# Reading a minibinder interface, one variant at a time

The target is an Rrf2 family transcriptional regulator from Actinomycetota: MRIPTKARYGLRALVDLAGHDGSGRPVLLKDIAARQDLSERYLEQIFSGLRRAGLVRSVRGAKGGFLLARPPAEISLLEVVEGCIGNLKMVQCLENDSSCNKTAKCATYVIWKELTAVMEDYLRDKTLASLAEVQEELDADNLTYYI

The starting design is a helical minibinder of 94 residues: GLPELYKQYKKQGQSEEDIVKDLAYEAYDINGGKPNPKLGKALDNFKSIKVVEKAIKEFKKDLKNADKSRKKFRQFLKDMIKDLEEHLKKLKKQ

A model of the two together, with the target as the first chain:
Amino acid sequence: MRIPTKARYGLRALVDLAGHDGSGRPVLLKDIAARQDLSERYLEQIFSGLRRAGLVRSVRGAKGGFLLARPPAEISLLEVVEGCIGNLKMVQCLENDSSCNKTAKCATYVIWKELTAVMEDYLRDKTLASLAEVQEELDADNLTYYI
Amino acid sequence: GLPELYKQYKKQGQSEEDIVKDLAYEAYDINGGKPNPKLGKALDNFKSIKVVEKAIKEFKKDLKNADKSRKKFRQFLKDMIKDLEEHLKKLKKQ
């Protein structure tokens, strides 16, 4: 199973934003793109989806950019992934009961449904804040290794 | 995969201009940032010359704005543009 690139880039960008949210100033996408080695234009597309999901808000003007719409401790990783790509299902049958003509008779459907629920529960229990704290610890450790 | 992502993003109401870029980034990420033969087949979903031309224009804008020191990223954009230009040629011959 592979997490789509759109969700991976979106999560990396939001972790970056959360790490810079403490200043209270909006963060420019060009700065996130430069730090994360990502396309600014593709981040614009990703952030449009995240704004529609209520995870970020834009601020216009010379001091503009993006802010988190809610505290990072209140944003689950599941919300971020779903904000980027919609549902996170292992097989097509799980997205819509009418997607597979044999769901009522397919024992393997039960397994994929249960595994998807486990993955969703794991992501639901993790927050953007907890992931941003991990990133801060990694950044601090790298700085202490400079001699 | 790519066919499932096309359907998923289409169902969410995303524009075809956005979906073509989503699939190009996905195909290349799957293949370590290198051309992915499966992208050509996935591009068959995009029949509009206008949609493909707009995606090419946006990737070329990214390439123009990309710092020259980002050699791998610039090559990645060049390769995606080439794949889209090949698809555009196919559409124009139909």
């Amino acid at each position: 199973m592979r997490i789509p690139t759109k969700a991976r880039y979106g999560l990396r960008a939001l972790v970056d934003l959360a790490g810079h949210d403490g200043s209270g100033r909006p963060v420019l996408l060009k700065d996130i793109a430069a730090r994360q080695d990502l396309s600014e234009r593709y981040l614009e597309q990703i952030f449009s989806g995240l704004r529609r999901a209520g995870l970020v808000r834009s601020v216009r003007g010379a001091k503009g950019g993006f802010l988190l719409a809610r505290p990072p401790a209140e944003i689950s990783l599941l919300e971020v992934v779903e904000g980027c790509i919609g549902n996170l299902k292992m097989v097509q049958c799980l997205e819509n009961d009418s997607s597979c003509n044999k769901t009522a008779k397919c024992a393997t459907y039960v397994i994929w449904k249960e595994l998807t629920a486990v993955m969703e529960d794991y992501l639901r229990d993790k927050t953007l804040a907890s992931l941003a704290e991990v990133q801060e610890e990694l950044d601090a450790d790298n700085l202490t290794y400079y001699i | 995969g790519l066919p499932e992502l096309y359907k998923q993003y289409k169902k969410q109401g995303q524009s075809e201009e956005d979906i073509v870029k989503d699939l190009a980034y996905e195909a290349y990420d799957i293949n370590g940032g290198k051309p992915n033969p499966k992208l050509g087949k996935a591009l068959d979903n995009f029949k509009s010359i206008k949609v493909v031309e707009k995606a090419i224009k946006e990737f070329k804008k990214d390439l123009k704005n990309a710092d020259k020191s980002r050699k791998k990223f610039r090559q990645f954009l060049k390769d995606m543009i080439k794949d889209l230009e090949e698809h555009l040629k196919k559409l124009k011959k139909q």

The site on the target includes a basic N-terminal stretch (Arg2, Pro4, Thr5, Lys6, Arg8), a patch running from Asp37 to Gln45, and an edge around Ile85. The binder's helix 2 spans the first two regions, helix 1 reaches Pro4 and Ile85, and helices 4 and 5 sit near Ser39.

Nothing here has been measured: both the structures and the effects on binding are computed. Each variant is made from the running best and compared with it.

## 1. Position 30

What happens when binder isoleucine 30 changes to glutamate?

Prediction: The variant is superior by the score and becomes the running best.

Ile30, in helix 2, rests against target Arg2, and Glu30 does the same. Nearby, binder Glu26 gains packing with target Thr5, and binder Asp29 a hydrogen bond to target Tyr9. An acid plausibly suits this basic stretch, although Glu30 forms no salt bridge.

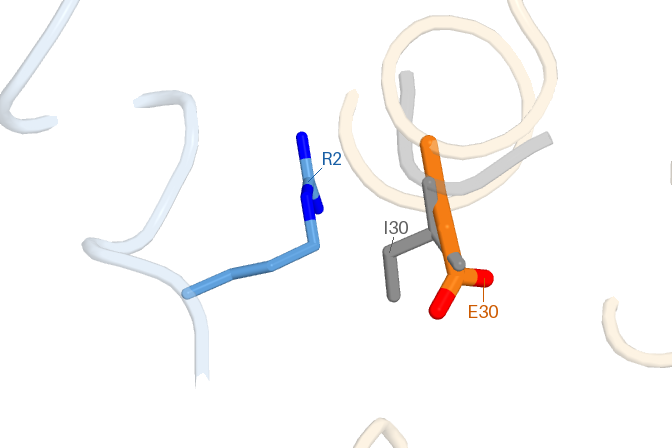
Isoleucine 30 to glutamate beside target Arg2, with the old side chain gray, the new one orange and target residues blue. The close-ups each come from a single predicted structure, whose polar contacts are dashed; the text goes by what most predictions agree on, which may be fewer bonds.

## 2. Position 25

How does changing binder tyrosine 25 to tryptophan play out?

Prediction: It gives a far poorer predicted binder.

Tyr25, in helix 2, lies against target Ser39 and Tyr42 and hydrogen bonds to the serine. With tryptophan, the binder cannot be placed reliably. The larger ring, which lacks a hydroxyl, may fit this spot badly.

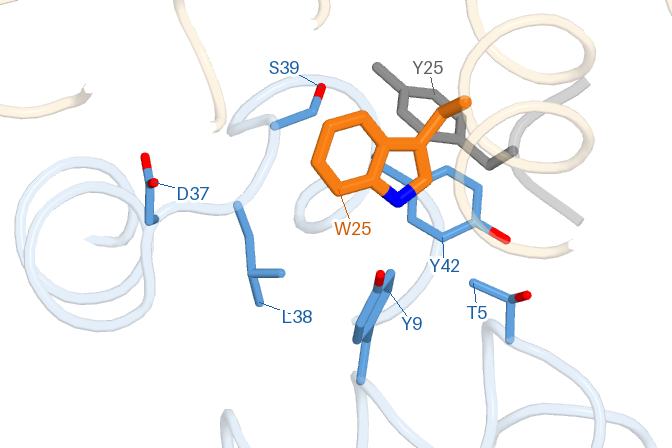
Tyrosine 25 to tryptophan near target Tyr9, Ser39 and Tyr42.

## 3. Positions 5 and 9

What about changing binder leucine 5 to histidine and tyrosine 9 to methionine?

Prediction: By the score, this pair is greatly inferior.

In helix 1, Leu5 covers target Pro4 and binder Tyr9 leans on target Ile85. The variant has no dependable modelled position. Disturbed hydrophobic packing could be responsible, at either site or both.

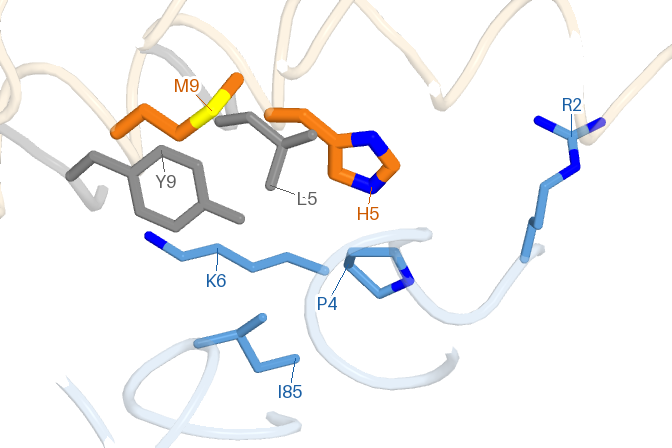
Leucine 5 to histidine and tyrosine 9 to methionine, with target Pro4, Lys6 and Ile85.

## 4. Positions 29, 58 and 73

What follows from changing binder aspartate 29 to glutamate, glutamate 58 to aspartate and phenylalanine 73 to leucine?

Prediction: This is a better predicted binder, and all three substitutions carry forward.

In helix 2, Glu29 keeps the salt bridge to target Arg8 and the hydrogen bond to target Tyr9, but gives up the bridge to Arg2 and the hydrogen bond to Thr5. Asp58, in helix 4, loses a bridge to target Arg41, while Leu73, in helix 5, still touches target Ser39. Binder Tyr25 also lets go of that serine. These contacts, mostly losses, do not explain the gain.

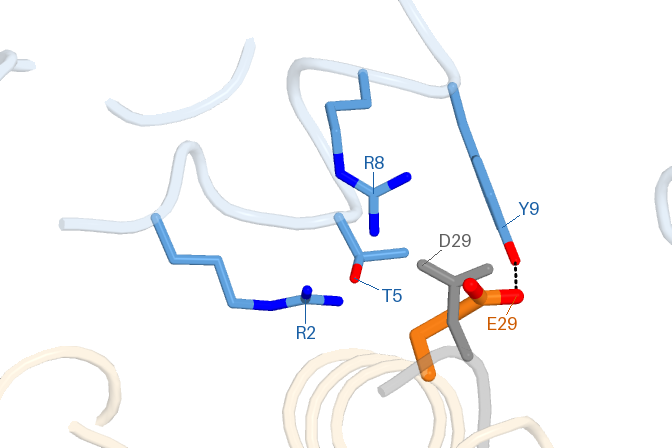
Aspartate 29 to glutamate among target Arg2, Thr5, Arg8 and Tyr9.

## 5. Positions 4 and 73

How does the binder fare on changing glutamate 4 to aspartate and leucine 73 to arginine?

Prediction: It is far inferior by the score.

Position 4, in helix 1, only grazes target Gln92 either way. Arg73 gains a salt bridge to target Asp37 and a hydrogen bond to the Leu38 backbone. However, binder Arg70 loses its own bond to that backbone, and binder Asp62 its bridge to target Arg41. The new arginine may compete with Arg70.

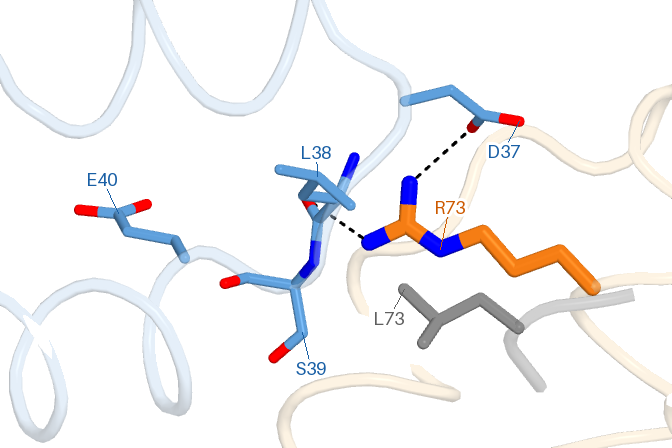
Leucine 73 to arginine beside target Asp37, Leu38 and Ser39.

## 6. Positions 25 and 65

What comes of changing binder tyrosine 25 to arginine and asparagine 65 to valine?

Prediction: A much poorer predicted binder results.

Arg25 keeps tyrosine's contact with target Tyr42 and also reaches target Thr5 and Tyr9. Meanwhile, binder Gln12, Asp18 and Asp22 lose hydrogen bonds to target Ile85, Gln45 and Tyr42, respectively. Arginine may unsettle the surrounding interface. Position 65, in helix 4, has no lasting target contact, but valine could strain that helix.

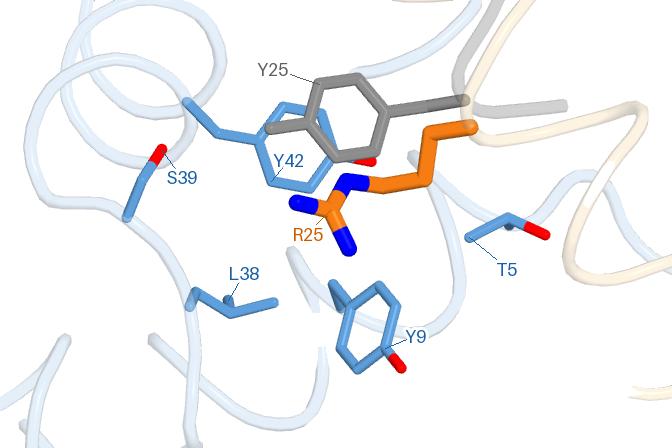
Tyrosine 25 to arginine with target Thr5, Tyr9 and Tyr42.

## 7. Positions 9, 22 and 73

What if binder tyrosine 9 goes to methionine, aspartate 22 to alanine and leucine 73 to phenylalanine?

Prediction: The score rates this variant far inferior.

Asp22, in helix 2, forms a salt bridge with target Lys6 and hydrogen bonds with Tyr42 and Gln45. Alanine merely rests on Tyr42. Met9 loses the packing with target Ile85, while Phe73 spreads over target Asp37 to Ser39. The missing carboxylate is a likely cause, though it is not tested alone.

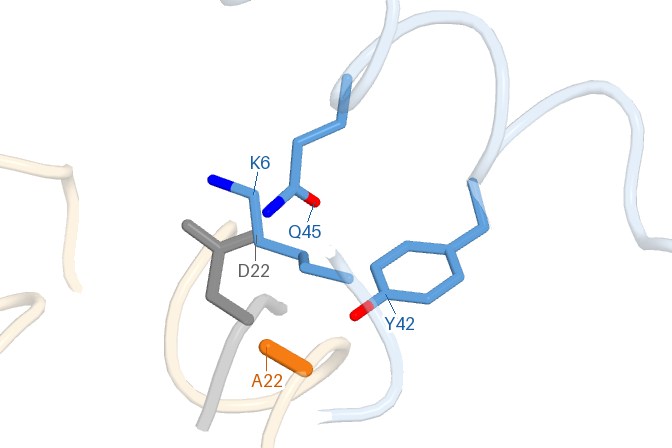
Aspartate 22 to alanine facing target Lys6, Tyr42 and Gln45.

## 8. Position 32

What does changing binder glycine 32 to proline do?

Prediction: It makes a poorer predicted binder.

Neither residue at this loop position holds a target contact. Elsewhere, binder Tyr25 regains target Ser39, and binder Asp62 loses its bridge to target Arg41. The contacts offer no clear explanation, but proline may restrict a loop that relies on glycine's flexibility.

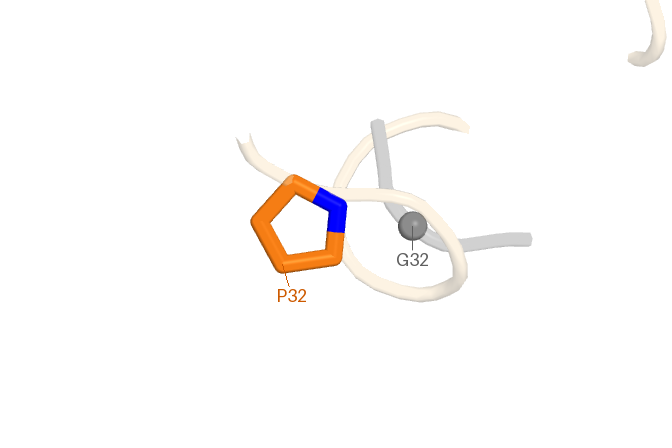
Glycine 32 to proline, with no target residue near enough to draw.

## 9. Positions 9, 14 and 18

How do binder tyrosine 9 to phenylalanine, glutamine 14 to arginine and aspartate 18 to asparagine act together?

Prediction: The combination is greatly inferior by the score.

In the running best, binder Tyr9 meets target Ile85, the loop residue Gln14 brushes target Lys6, and Asp18 in helix 2 contacts target Gln45. No trustworthy complex emerges for the variant. Added positive charge near Lys6 may contribute, as may the lost tyrosine hydroxyl.

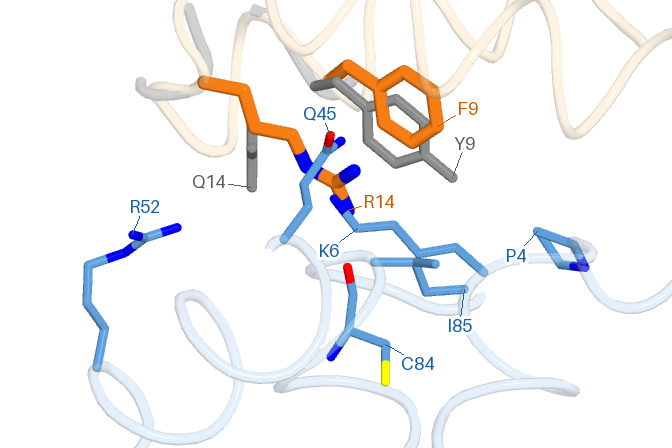
Glutamine 14 to arginine and tyrosine 9 to phenylalanine, overlaid on the earlier design's pose near target Lys6, Gln45 and Ile85.

## 10. Positions 22, 26 and 73

What is the effect of binder aspartate 22 to histidine, glutamate 26 to glutamine and leucine 73 to serine?

Prediction: The variant is a far poorer predicted binder.

Asp22 and its helix 2 neighbour Glu26 pair with target Lys6 and Arg2, respectively, and Leu73 sits against target Ser39. The variant's placement is uncertain, but removing both acids probably costs it much of its attraction to the basic stretch.

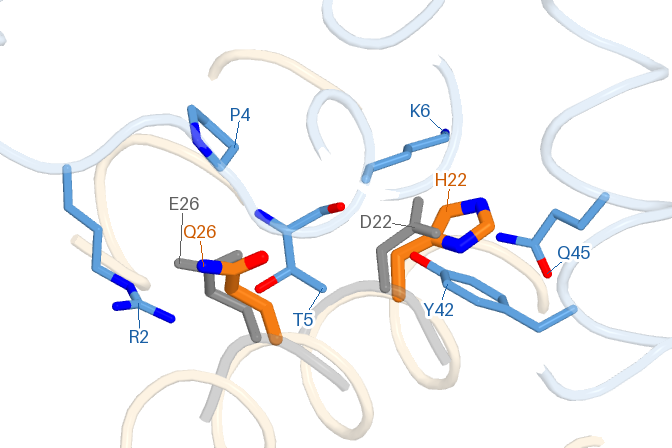
Aspartate 22 to histidine and glutamate 26 to glutamine, overlaid on the earlier design's pose near target Arg2, Thr5, Lys6 and Tyr42.

## 11. Positions 4, 26 and 41

Where do binder glutamate 4 to asparagine, glutamate 26 to asparagine and lysine 41 to histidine lead?

Prediction: They yield a design far inferior by the score.

Asn26 hydrogen bonds to target Arg2 and Arg8, replacing glutamate's salt bridge to Arg2 and bonds to Thr5. The binder shifts, and its Gln8 leaves the backbone of target Ile85 and Asn87 for Met1 and Arg2. Binder Asn4 and His41 make no stable target contact. The shorter, neutral residue at 26 may no longer hold the binder in place.

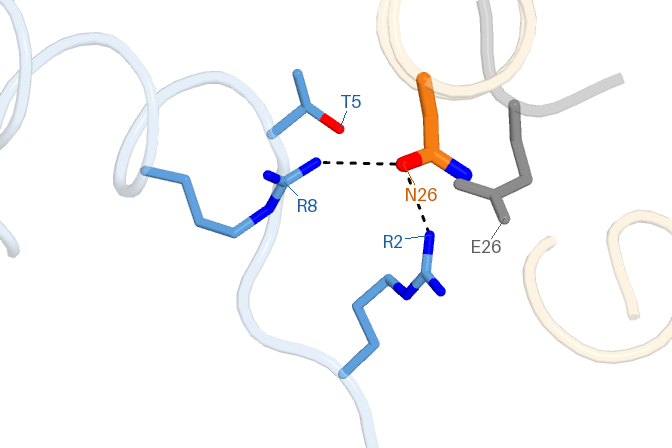
Glutamate 26 to asparagine near target Arg2, Thr5 and Arg8, with the old binder overlaid on the new pose.

## 12. Positions 14 and 25

What about binder glutamine 14 to arginine with tyrosine 25 to methionine?

Prediction: Predicted binding is much poorer.

The variant finds no convincing arrangement on the target. Methionine removes the ring that lies against target Tyr42, and arginine puts a positive charge where Gln14 skims target Lys6. Either could account for the drop.

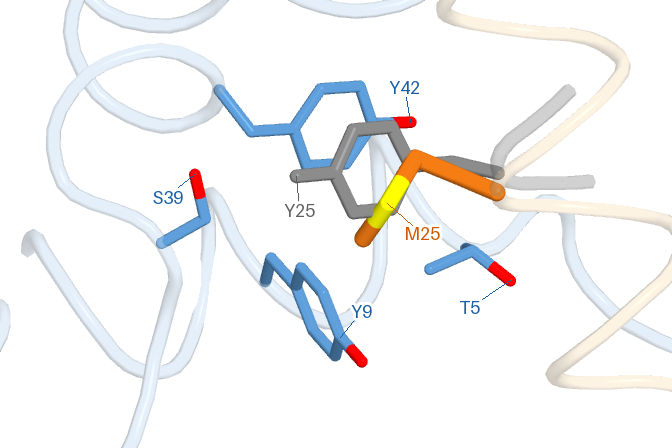
Tyrosine 25 to methionine near target Tyr9, Ser39 and Tyr42.

## 13. Positions 21 and 62

How does the binder respond to changing lysine 21 to arginine and aspartate 62 to glutamate?

Prediction: The pair is superior by the score and joins the running best.

Like lysine, Arg21 in helix 2 touches target Tyr42, and it adds packing with target Arg41 despite their like charges. Glu62, in helix 4, stays against Arg41 but trades the salt bridge for a hydrogen bond to target Ser39. The longer reach of either side chain may help.

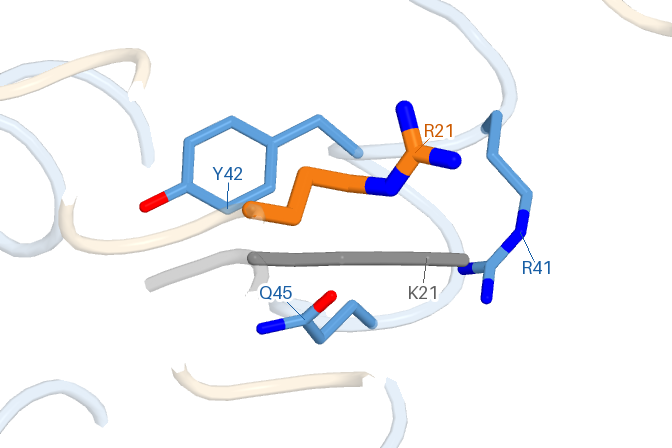
Lysine 21 to arginine beside target Arg41, Tyr42 and Gln45.

## 14. Positions 21 and 22

What happens on changing binder arginine 21 to asparagine and aspartate 22 to valine?

Prediction: Together they make a far poorer predicted binder.

Asn21 hydrogen bonds to target Gln45 but leaves Arg41 and Tyr42. Val22 hardly reaches target Tyr42 and Gln45 and cannot pair with Lys6. This again suggests that Asp22 matters, although position 21 may share the blame.

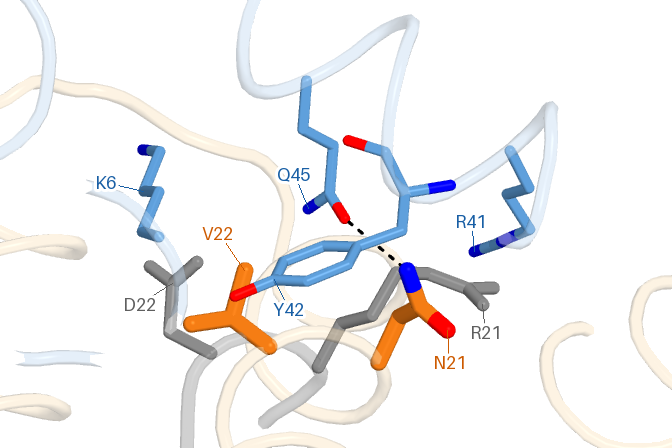
Arginine 21 to asparagine and aspartate 22 to valine, with target Lys6, Arg41, Tyr42 and Gln45.

## 15. Positions 11 and 26

What results from binder lysine 11 to tyrosine and glutamate 26 to isoleucine?

Prediction: By the score, the variant is far inferior.

Lys11, in helix 1, makes only glancing contact with target Glu95, whereas Glu26 engages target Arg2, Pro4 and Thr5. The new complex is too uncertain to read. Isoleucine's side chain can form neither salt bridges nor hydrogen bonds, making it the likelier cause.

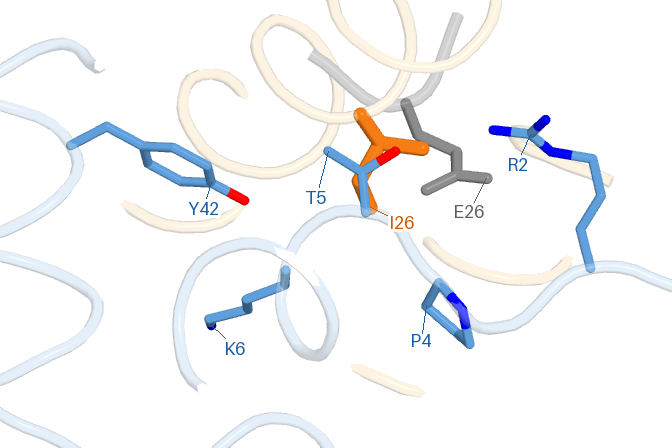
Glutamate 26 to isoleucine, overlaid on the earlier design's pose near target Arg2, Pro4 and Thr5.

## 16. Position 29

What if binder glutamate 29 changes to lysine?

Prediction: This single substitution gives a much poorer predicted binder.

Lys29 preserves the packing with target Thr5 and Tyr9 and still hydrogen bonds to that tyrosine, but the salt bridge to target Arg8 disappears. With the other contacts intact, charge reversal beside the basic stretch is the probable reason.

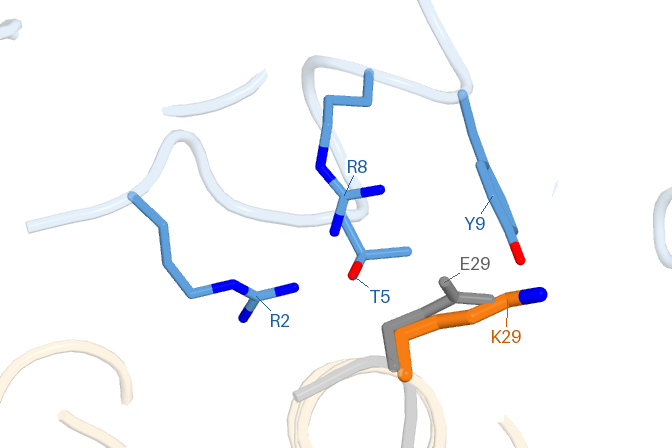
Glutamate 29 to lysine among target Arg2, Thr5, Arg8 and Tyr9.

## 17. Position 25

How does binder tyrosine 25 to isoleucine compare?

Prediction: It is greatly inferior by the score.

In the running best, Tyr25 touches target Tyr9 and Tyr42. Ile25 keeps only Tyr42, and binder Arg21 loses its contact with that ring. New hydrogen bonds from binder Glu62 and Arg70 to the target backbone do not make up the difference. A short, branched side chain seems a poor stand-in for tyrosine's flat ring.

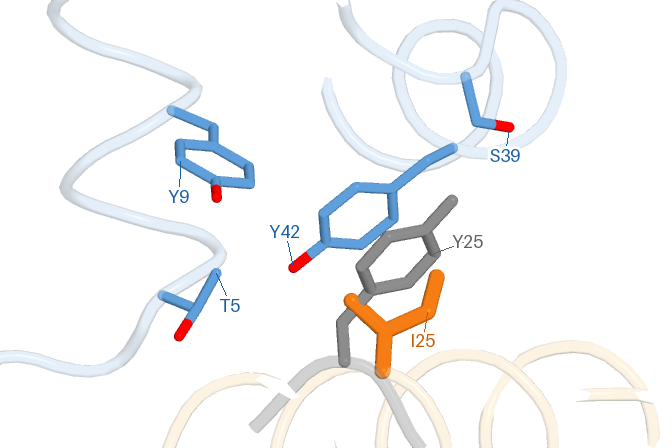
Tyrosine 25 to isoleucine near target Tyr9, Ser39 and Tyr42.

## What this target wants from a binder

The overall best design is variant 13: GLPELYKQYKKQGQSEEDIVRDLAYEAYEENGGKPNPKLGKALDNFKSIKVVEKAIKDFKKELKNADKSRKKLRQFLKDMIKDLEEHLKKLKKQ

It is a far better predicted binder than the start, and its interface is modelled with confidence. It carries Arg21, Glu29, Glu30, Asp58, Glu62 and Leu73, of which only Glu30 is introduced alone.

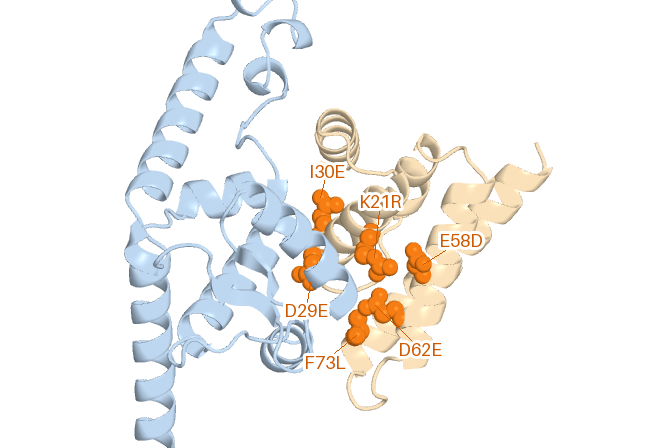
The final complex, with the target pale blue, the binder pale orange and side chains that differ from the start as orange spheres.

The predictions favor an acidic face on binder helix 2, with Asp22 paired to target Lys6, Glu26 to Arg2 and Glu29 to Arg8. The evidence is cleanest at position 29, since 22 and 26 change only alongside other residues. Glutamate is also preferred to isoleucine at 30, though it is not among the final interface's main contacts.

At binder position 25, they favor tyrosine, set against target Tyr9 and Tyr42. Tryptophan and isoleucine each fare far worse there, as do variants containing arginine or methionine. Around this core, the favored binder keeps its Leu5 and Tyr9 on target Pro4 and Ile85, and places Arg21, Glu62, Arg70 and Leu73 along the target's Asp37 to Tyr42 patch.

The predictions argue against removing or reversing the helix 2 acids, disturbing helix 1 packing, or putting proline at binder position 32. They also caution against judging by new contacts alone: a variant can gain a salt bridge and fall behind, or lose one and move ahead.